# Recognition of a helix and a loop on dienelactone hydrolase

A helical leucine, approached by three binder side chains at once, marks this site on a dienelactone hydrolase from Bacillaceae. A 72-residue minibinder lies across that helix and a neighboring strand and loop. All structures and binding effects described here come from computation, not measurement.

Target sequence: MNNCEVQNTTILVIHEIYGINNHIKDICNNLKESGFTVICPNLLGKTENFCYEDENKAYRHFVDMIGFEFAADQIITLAKELRSSSSNFYILGFSIGATIAWLCSKYNRLFDGVIGFYGSRIRDYLEVIPQCETLLFFPMKEKSFDPDIIINKLNTKNMTQIIQVEGVHGFTDQSTPYYDQASSEYCYQEMFDFILKQNHKKRNKRKLNNQS

Starting binder: MRYRILLPYEEDDVVVLLVENIATGKPRLVRWSKKSEKAKTLEAADDFRGYEVVIEEGSAEKDSDFELEEIS

Here is the predicted structure of the unmutated complex.
């Protein structure tokens, strides 16, 4: 377990429709405690978050006032200002944030990896061709669509890995009855393994280039 | 020169603003101490889109030279 690779790694975290709430703050804090540098921009355009009781209002605010493609463009602009050739750089998104992260995967040499949790609206952007390794987590059940349909289509994509787990949308959120501890812990372990694997590959590629 | 605020985020004791030059479209990052009056003004705001970031033409363009201006 080499913490140097973790300490030289930045994770850009993209929040859900509710904003930077306790769920997202906990994710960011856990990543910081693991040694990552964490950046979580505020996409809502306002200081106050939405309550879970206001789910429809929060979703309407996002789609009507912001939009997936506009949000992705802003994140790409931020990422270009943040990236460094001497560090590892990942984007991690949840729900709408996972769909935004998926949209960002089409840019060459920007991220070392893209990670998304329960990005149900990825189904609207299947034309995207990832330009970096991409890891997507889906639950077994979604209320509004069958995850197997999107997974079958995504499994044909280059550089795309899908992991499906027990649970429903939001299974990582301890603040809700949807939380599934076993699935959440499994997915985070798979995510850490993914990041370390990509960092190792990048370090080895640099060694080979330096042997000219 | 005038900049639109695109996205804010925090680093320890610093607020970082992704901003975009309104005239040219060029982005940059501006970092302010959380203790500064301008960072406190943004934190207290209902919506950061009610503000712009401005700097005098010909300045050295240090982060401290950028000032916050409310859109009227």
């Amino acid at each position: 377990m080499n913490n140097c690779e973790v300490q030289n790694t930045t994770i850009l975290v993209i929040h859900e429709i509710y904003g930077i709430n306790n769920h997202i703050k906990d994710i960011c804090n856990n990543l910081k405690e693991s040694g990552f540098t964490v950046i979580c921009p505020n996409l809502l355009g306002k200081t106050e978050n939405f309550c879970y009781e206001d789910e429809n209002k929060a979703y309407r605010h996002f789609v009507d006032m912001i939009g997936f493609e506009f949000a992705a463009d802003q994140i790409i602009t931020l990422a270009k200002e943040l990236r460094s050739s001497s560090s590892n750089f990942y984007i991690l998104g949840f729900s709408i944030g996972a769909t935004i992260a998926w949209l960002c995967s089409k840019y060459n040499r920007l991220f070392d990896g893209v990670i998304g949790f329960y990005g149900s609206r990825i189904r609207d952007y299947l034309e995207v061709i990832p330009q970096c390794e991409t890891l997507l987590f889906f639950p077994m059940k979604e209320k509004s669509f069958d995850p197997d349909i999107i997974i079958n289509k995504l499994n044909t994509k280059n550089m795309t890995q899908i992991i499906q787990v027990e649970g429903v949308h939001g299974f990582t959120d301890q603040s809700t009855p949807y939380y599934d501890q076993a699935s959440s812990e499994y997915c985070y372990q798979e995510m850490f393994d993914f990041i370390l694997k990509q960092n190792h590959k990048k370090r080895n590629k640099r060694k080979l280039n330096n042997q000219s | 020169m005038r900049y639109r605020i695109l996205l804010p985020y925090e680093e320890d004791d610093v607020v970082v603003l992704l901003v975009e030059n309104i005239a040219t479209g060029k982005p940059r990052l501006v970092r302010w101490s959380k203790k500064s009056e301008k960072a406190k003004t943004l934190e207290a705001a209902d919506d950061f889109r009610g503000y712009e970031v401005v700097i005098e033409e010909g300045s050295a363009e240090k982060d401290s030279d950028f000032e916050l201006e409310e859109i009227s």

That leucine is the target's L78. Each candidate is compared with the parent, the best design so far, and all replacements are in the binder.

## The binder's strands against the target helix

The first candidate is L7T. On the binder's first strand, L7 rests against target P41, L43, Q74, I75 and L78. Introducing L7T is predicted to lower binding sharply. Threonine keeps only P41 of these and adds a hydrogen bond to the backbone of target N42, apparently poor compensation for leaving a largely nonpolar patch uncovered.

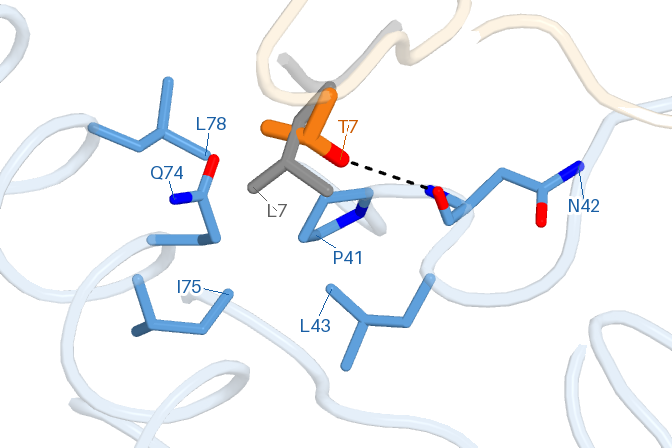
L7T beside target P41, N42, L43, Q74, I75 and L78, with the old side chain gray, the new one orange and target residues blue. Here and below, any dashes link polar atoms that lie close in one sampled model; the description keeps to bonds found in a majority of the models.

L29G removes a third-strand leucine that leans on target E81. Modelled binding deteriorates greatly. Glycine hardly reaches E81, and its flexibility may also unsettle the strand.

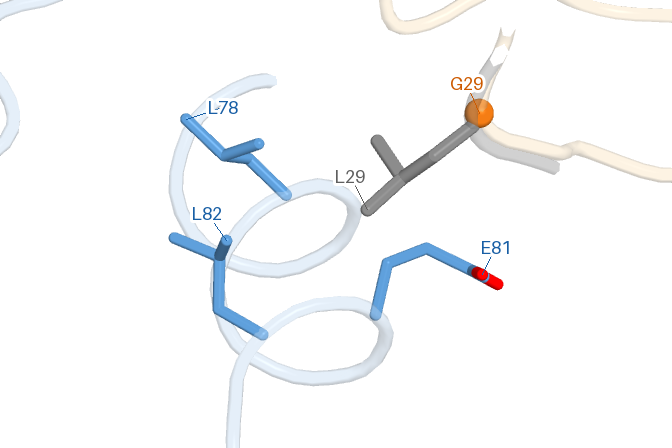
L29G with target L78, E81 and L82.

## Along the target loop

E43F replaces a glutamate in the binder's helix that only grazes target T47. According to the prediction, it makes the binder better at holding the target, and this candidate becomes the parent. The backbone of F43 hydrogen-bonds to T47, while binder F48 gains contact with target K46. Since the new bond does not use the ring, the benefit may lie in how the binder settles against the loop.

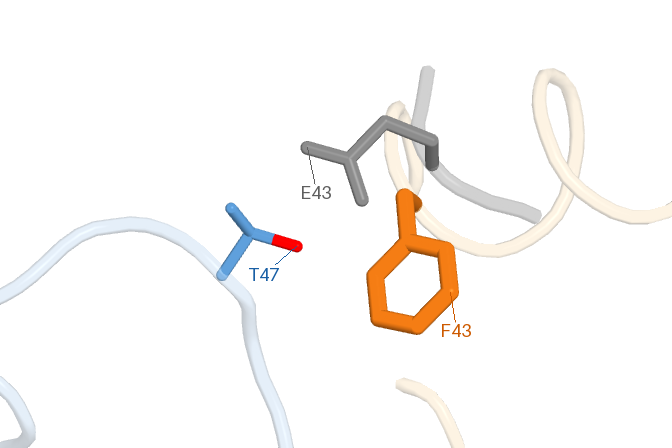
E43F with target T47.

R49W changes a binder loop arginine that hydrogen-bonds to the backbone of target M65. It likely makes the binder neither tighter nor looser than the parent, which stays. Tryptophan lies against target L44, G45, M65 and I66, and this nonpolar contact seems an even trade for the hydrogen bond.

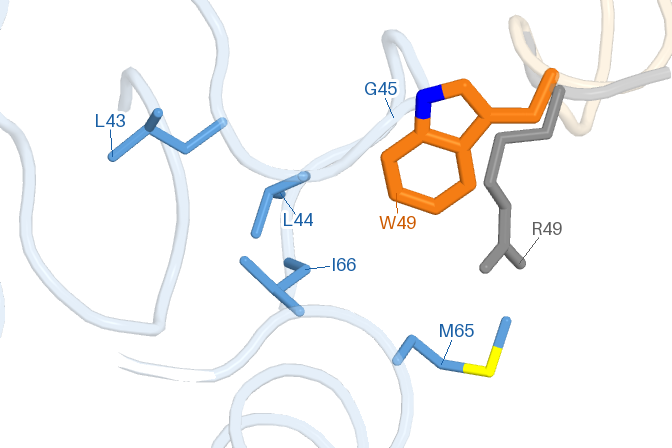
R49W with target L44, G45, M65 and I66.

## The two flanks of the site

L29A returns to the leucine beside target E81. With alanine there, predicted affinity falls steeply. The binder cannot be placed with confidence, so no new contacts can be described. Together with glycine, the result suggests that this position needs more than a minimal side chain.

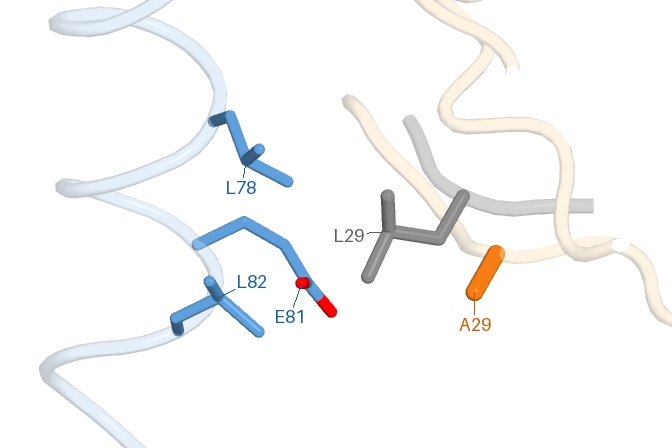
L29A with target L78, E81 and L82.

The next candidate is L6A+D47N+F48W. Binder L6 makes a backbone hydrogen bond to target Q74, D47 brushes target G45, and F48 contacts G45 and K46, with a main-chain bond to G45. Introducing the three is expected to leave binding intact, and none is carried forward. Both hydrogen bonds survive, N47 still brushes G45, and W48 extends to target N42 and T47. Backbone bonds plausibly account for the tolerance, since they can outlast a change of side chain.

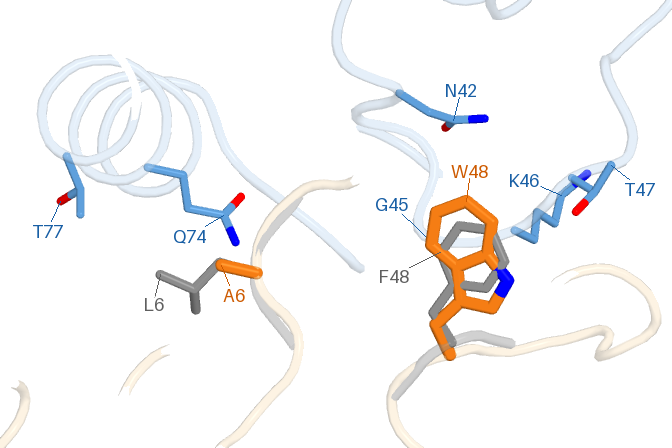
F48W and L6A with target N42, G45, K46, T47, Q74 and T77.

P27Y+L29F+F43W enlarges three binder residues, which meet target T77, E81 and T47, respectively. Computed binding deteriorates severely. Each new ring finds contacts: Y27 with T77 and E81, F29 with L78, E81 and L82, and W43 with T47. However, binder L7 loses target L43, and binder Y9 loses target P41 and L78. The added bulk may pry the first strand away, though no single replacement can be blamed.

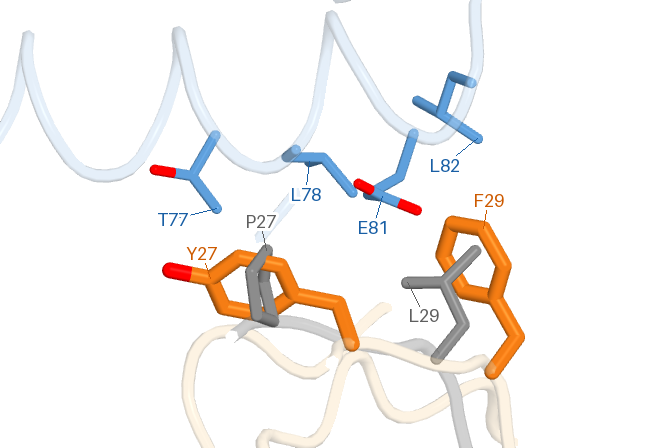
L29F and P27Y with target T77, L78, E81 and L82.

L18N alters the binder's second strand, where leucine covers target T77 and L78. The prediction makes this binder far worse at holding the target. No reliable bound arrangement emerges. A polar amide is probably a poor partner for the hydrocarbon of L78.

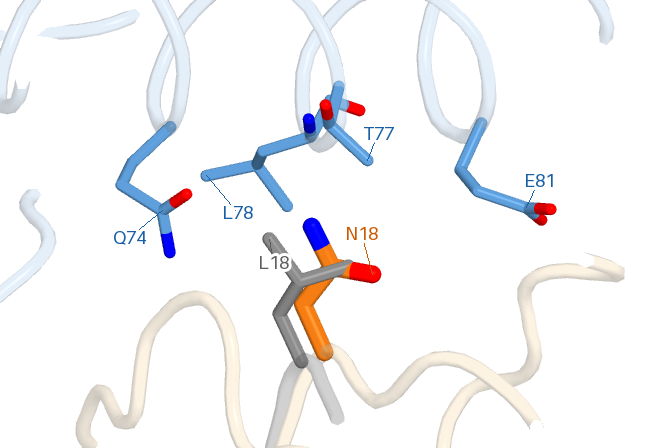
L18N with target Q74, T77, L78 and E81.

## The binder's loops

D12P+D47N+R49W combines three loop replacements. Binder D12 has no lasting target contact, D47 skims target G45, and R49 bonds to the backbone of target M65. The combination likely makes a tighter binder, and it becomes the parent. P12 remains without a steady partner, N47 lightly touches G45 and K46, and W49 covers target L44, G45, M65 and I66. Because R49W alone makes little difference, the gain seems to need at least one of the other replacements. Proline might stiffen its loop, but the contacts do not settle the cause.

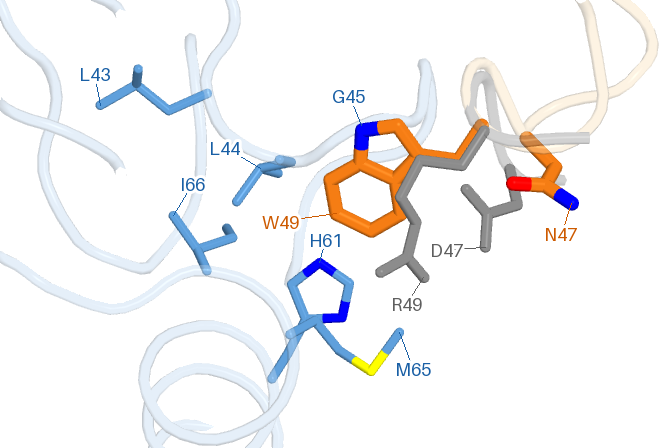
R49W and D47N with target L44, G45, H61, M65 and I66.

N47H changes the new asparagine, at the fringe of target G45 and K46. With histidine, predicted affinity stays about where it was, and the parent is kept. The ring adds only a glancing contact with target H61, probably too little to matter.

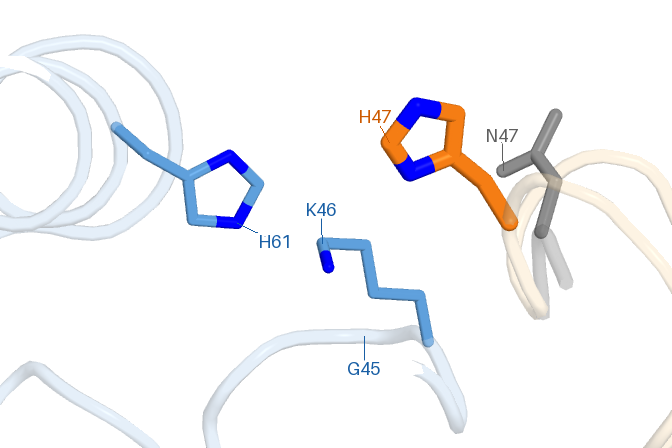
N47H with target G45, K46 and H61.

## Around target L78

In Y9W+L18Y+F43T, the binder's Y9 starts against target I39, P41 and L78, its L18 against T77 and L78, and its F43 backbone bonded to T47. Introducing this set is predicted to lower binding greatly. W9 and T43 preserve their contacts, and Y18 adds target E81 and a hydrogen bond to the T77 backbone, but binder P27 loses T77. Crowding by the larger rings is one explanation, although the loss of F43 could also contribute.

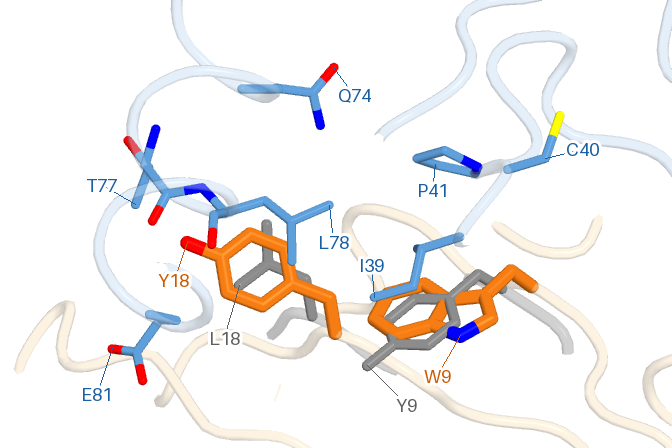
Y9W and L18Y with target I39, P41, T77, L78 and E81.

L18V shortens the leucine spanning target T77 and L78. Modelled binding deteriorates, though less than with asparagine. Valine retains L78 but loses T77, which binder L6 now touches. Nonpolar character appears to preserve part of the interaction, while the full effect needs leucine's reach.

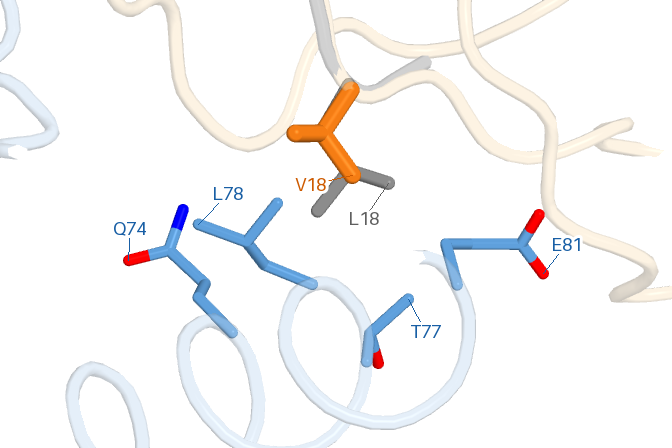
L18V with target Q74, T77, L78 and E81.

## Side-chain hydrogen bonds and their surroundings

D46E lengthens a binder loop aspartate that hydrogen-bonds to the backbones of target T47 and E48 and lies against E48, close to its like charge. According to the prediction, the binder is no better or worse at holding the target, so D46 stays. Glutamate gives up those contacts and merely grazes target K46. Lost bonds and relieved repulsion may roughly cancel.

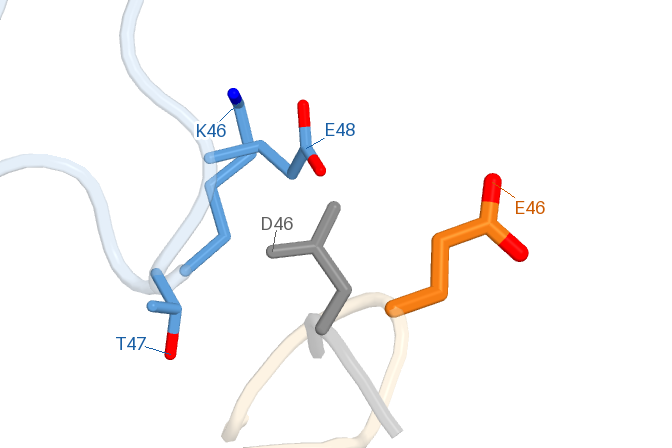
D46E with target K46, T47 and E48.

P27R replaces the third-strand proline that sits against target T77 and E81. It likely makes the binder looser than the parent. Arginine contacts and hydrogen-bonds to T77 but loses E81, forming no salt bridge despite their opposite charges. The compact, rigid proline seems to fit this surface better.

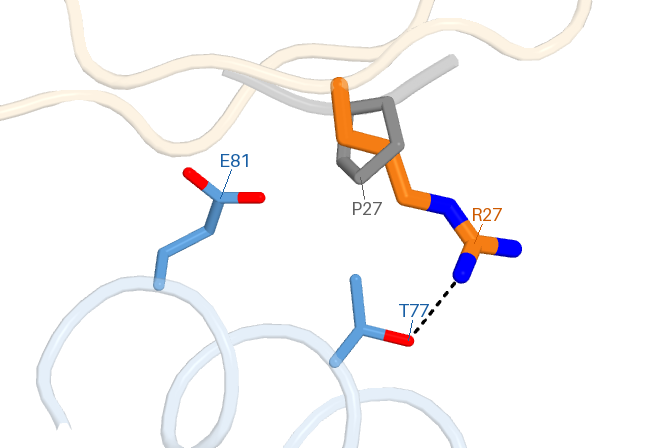
P27R with target T77 and E81.

## The nonpolar patches

Y9W+L18W+W49N changes binder Y9, on target I39, P41 and L78; L18, on T77 and L78; and W49, on L44, G45, M65 and I66. With these replacements, computed affinity falls a long way. W9 keeps the same partners and W18 adds target E81, but N49 has no stable contact. Binder L6 also loses its bond to Q74, and P27 loses both T77 and E81. Crowding at the helix and the uncovered M65 patch may both contribute.

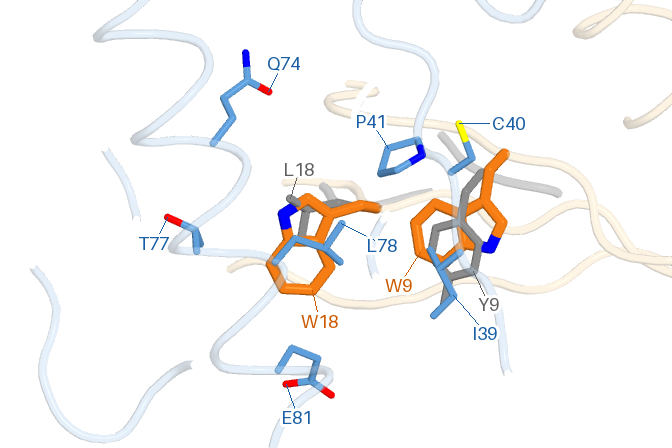
Y9W and L18W with target I39, P41, T77, L78 and E81.

Y9F removes the hydroxyl from the ring lying on target I39, P41 and L78. Introducing it is expected to leave binding essentially intact, and the parent stands. Phenylalanine keeps I39 and L78 while losing P41, which suggests that the hydroxyl contributes little.

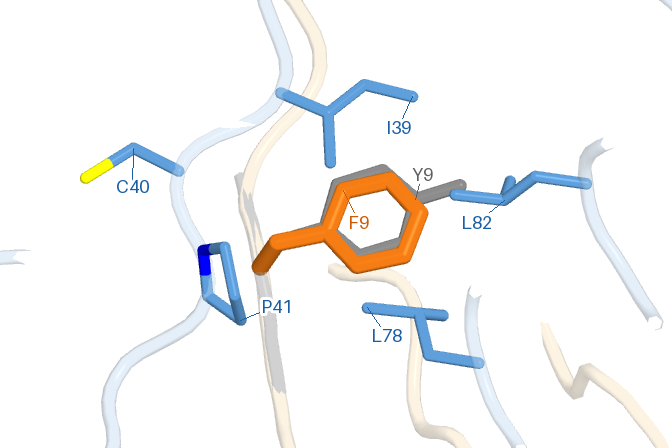
Y9F with target I39, P41 and L78.

## What the site asks of a binder

The best design carries D12P+E43F+D47N+R49W. It is predicted to bind far better than the starting binder, and its interface is modelled with confidence.

Final binder: MRYRILLPYEEPDVVVLLVENIATGKPRLVRWSKKSEKAKTLFAADNFWGYEVVIEEGSAEKDSDFELEEIS

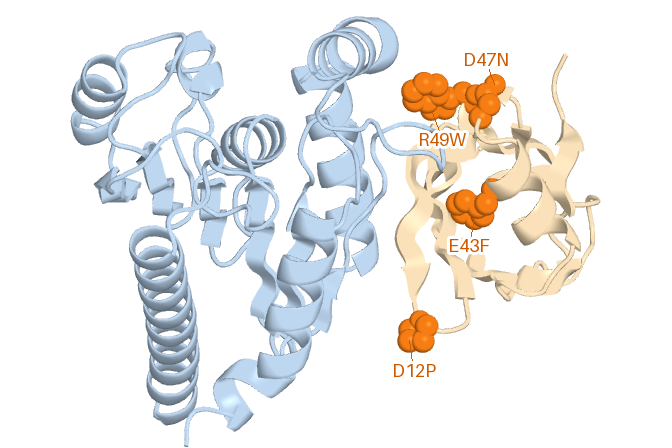
The final complex, with the target pale blue, the binder pale orange and side chains that differ from the start as orange spheres.

The predictions favor leucine at binder positions 7, 18 and 29: L7 against target P41, L43, Q74 and I75, L18 against T77 and L78, and L29 against E81. They prefer proline to arginine at binder position 27 and accept tyrosine or phenylalanine at position 9.

Backbone hydrogen bonds join binder L6, P8, F43 and F48 to target Q74, N42, T47 and G45, respectively. Phenylalanine is favored over glutamate at binder position 43, and W49 covers the M65 patch, with a predicted gain only alongside D12P+D47N. Binder positions 46 and 47 tolerate the polar alternatives tried.

The predictions disfavor smaller or polar substitutes for the three leucines, as well as combinations that crowd several large rings against the target helix. There, a new hydrogen bond or a broader contact does not appear to make up for a disturbed nonpolar fit.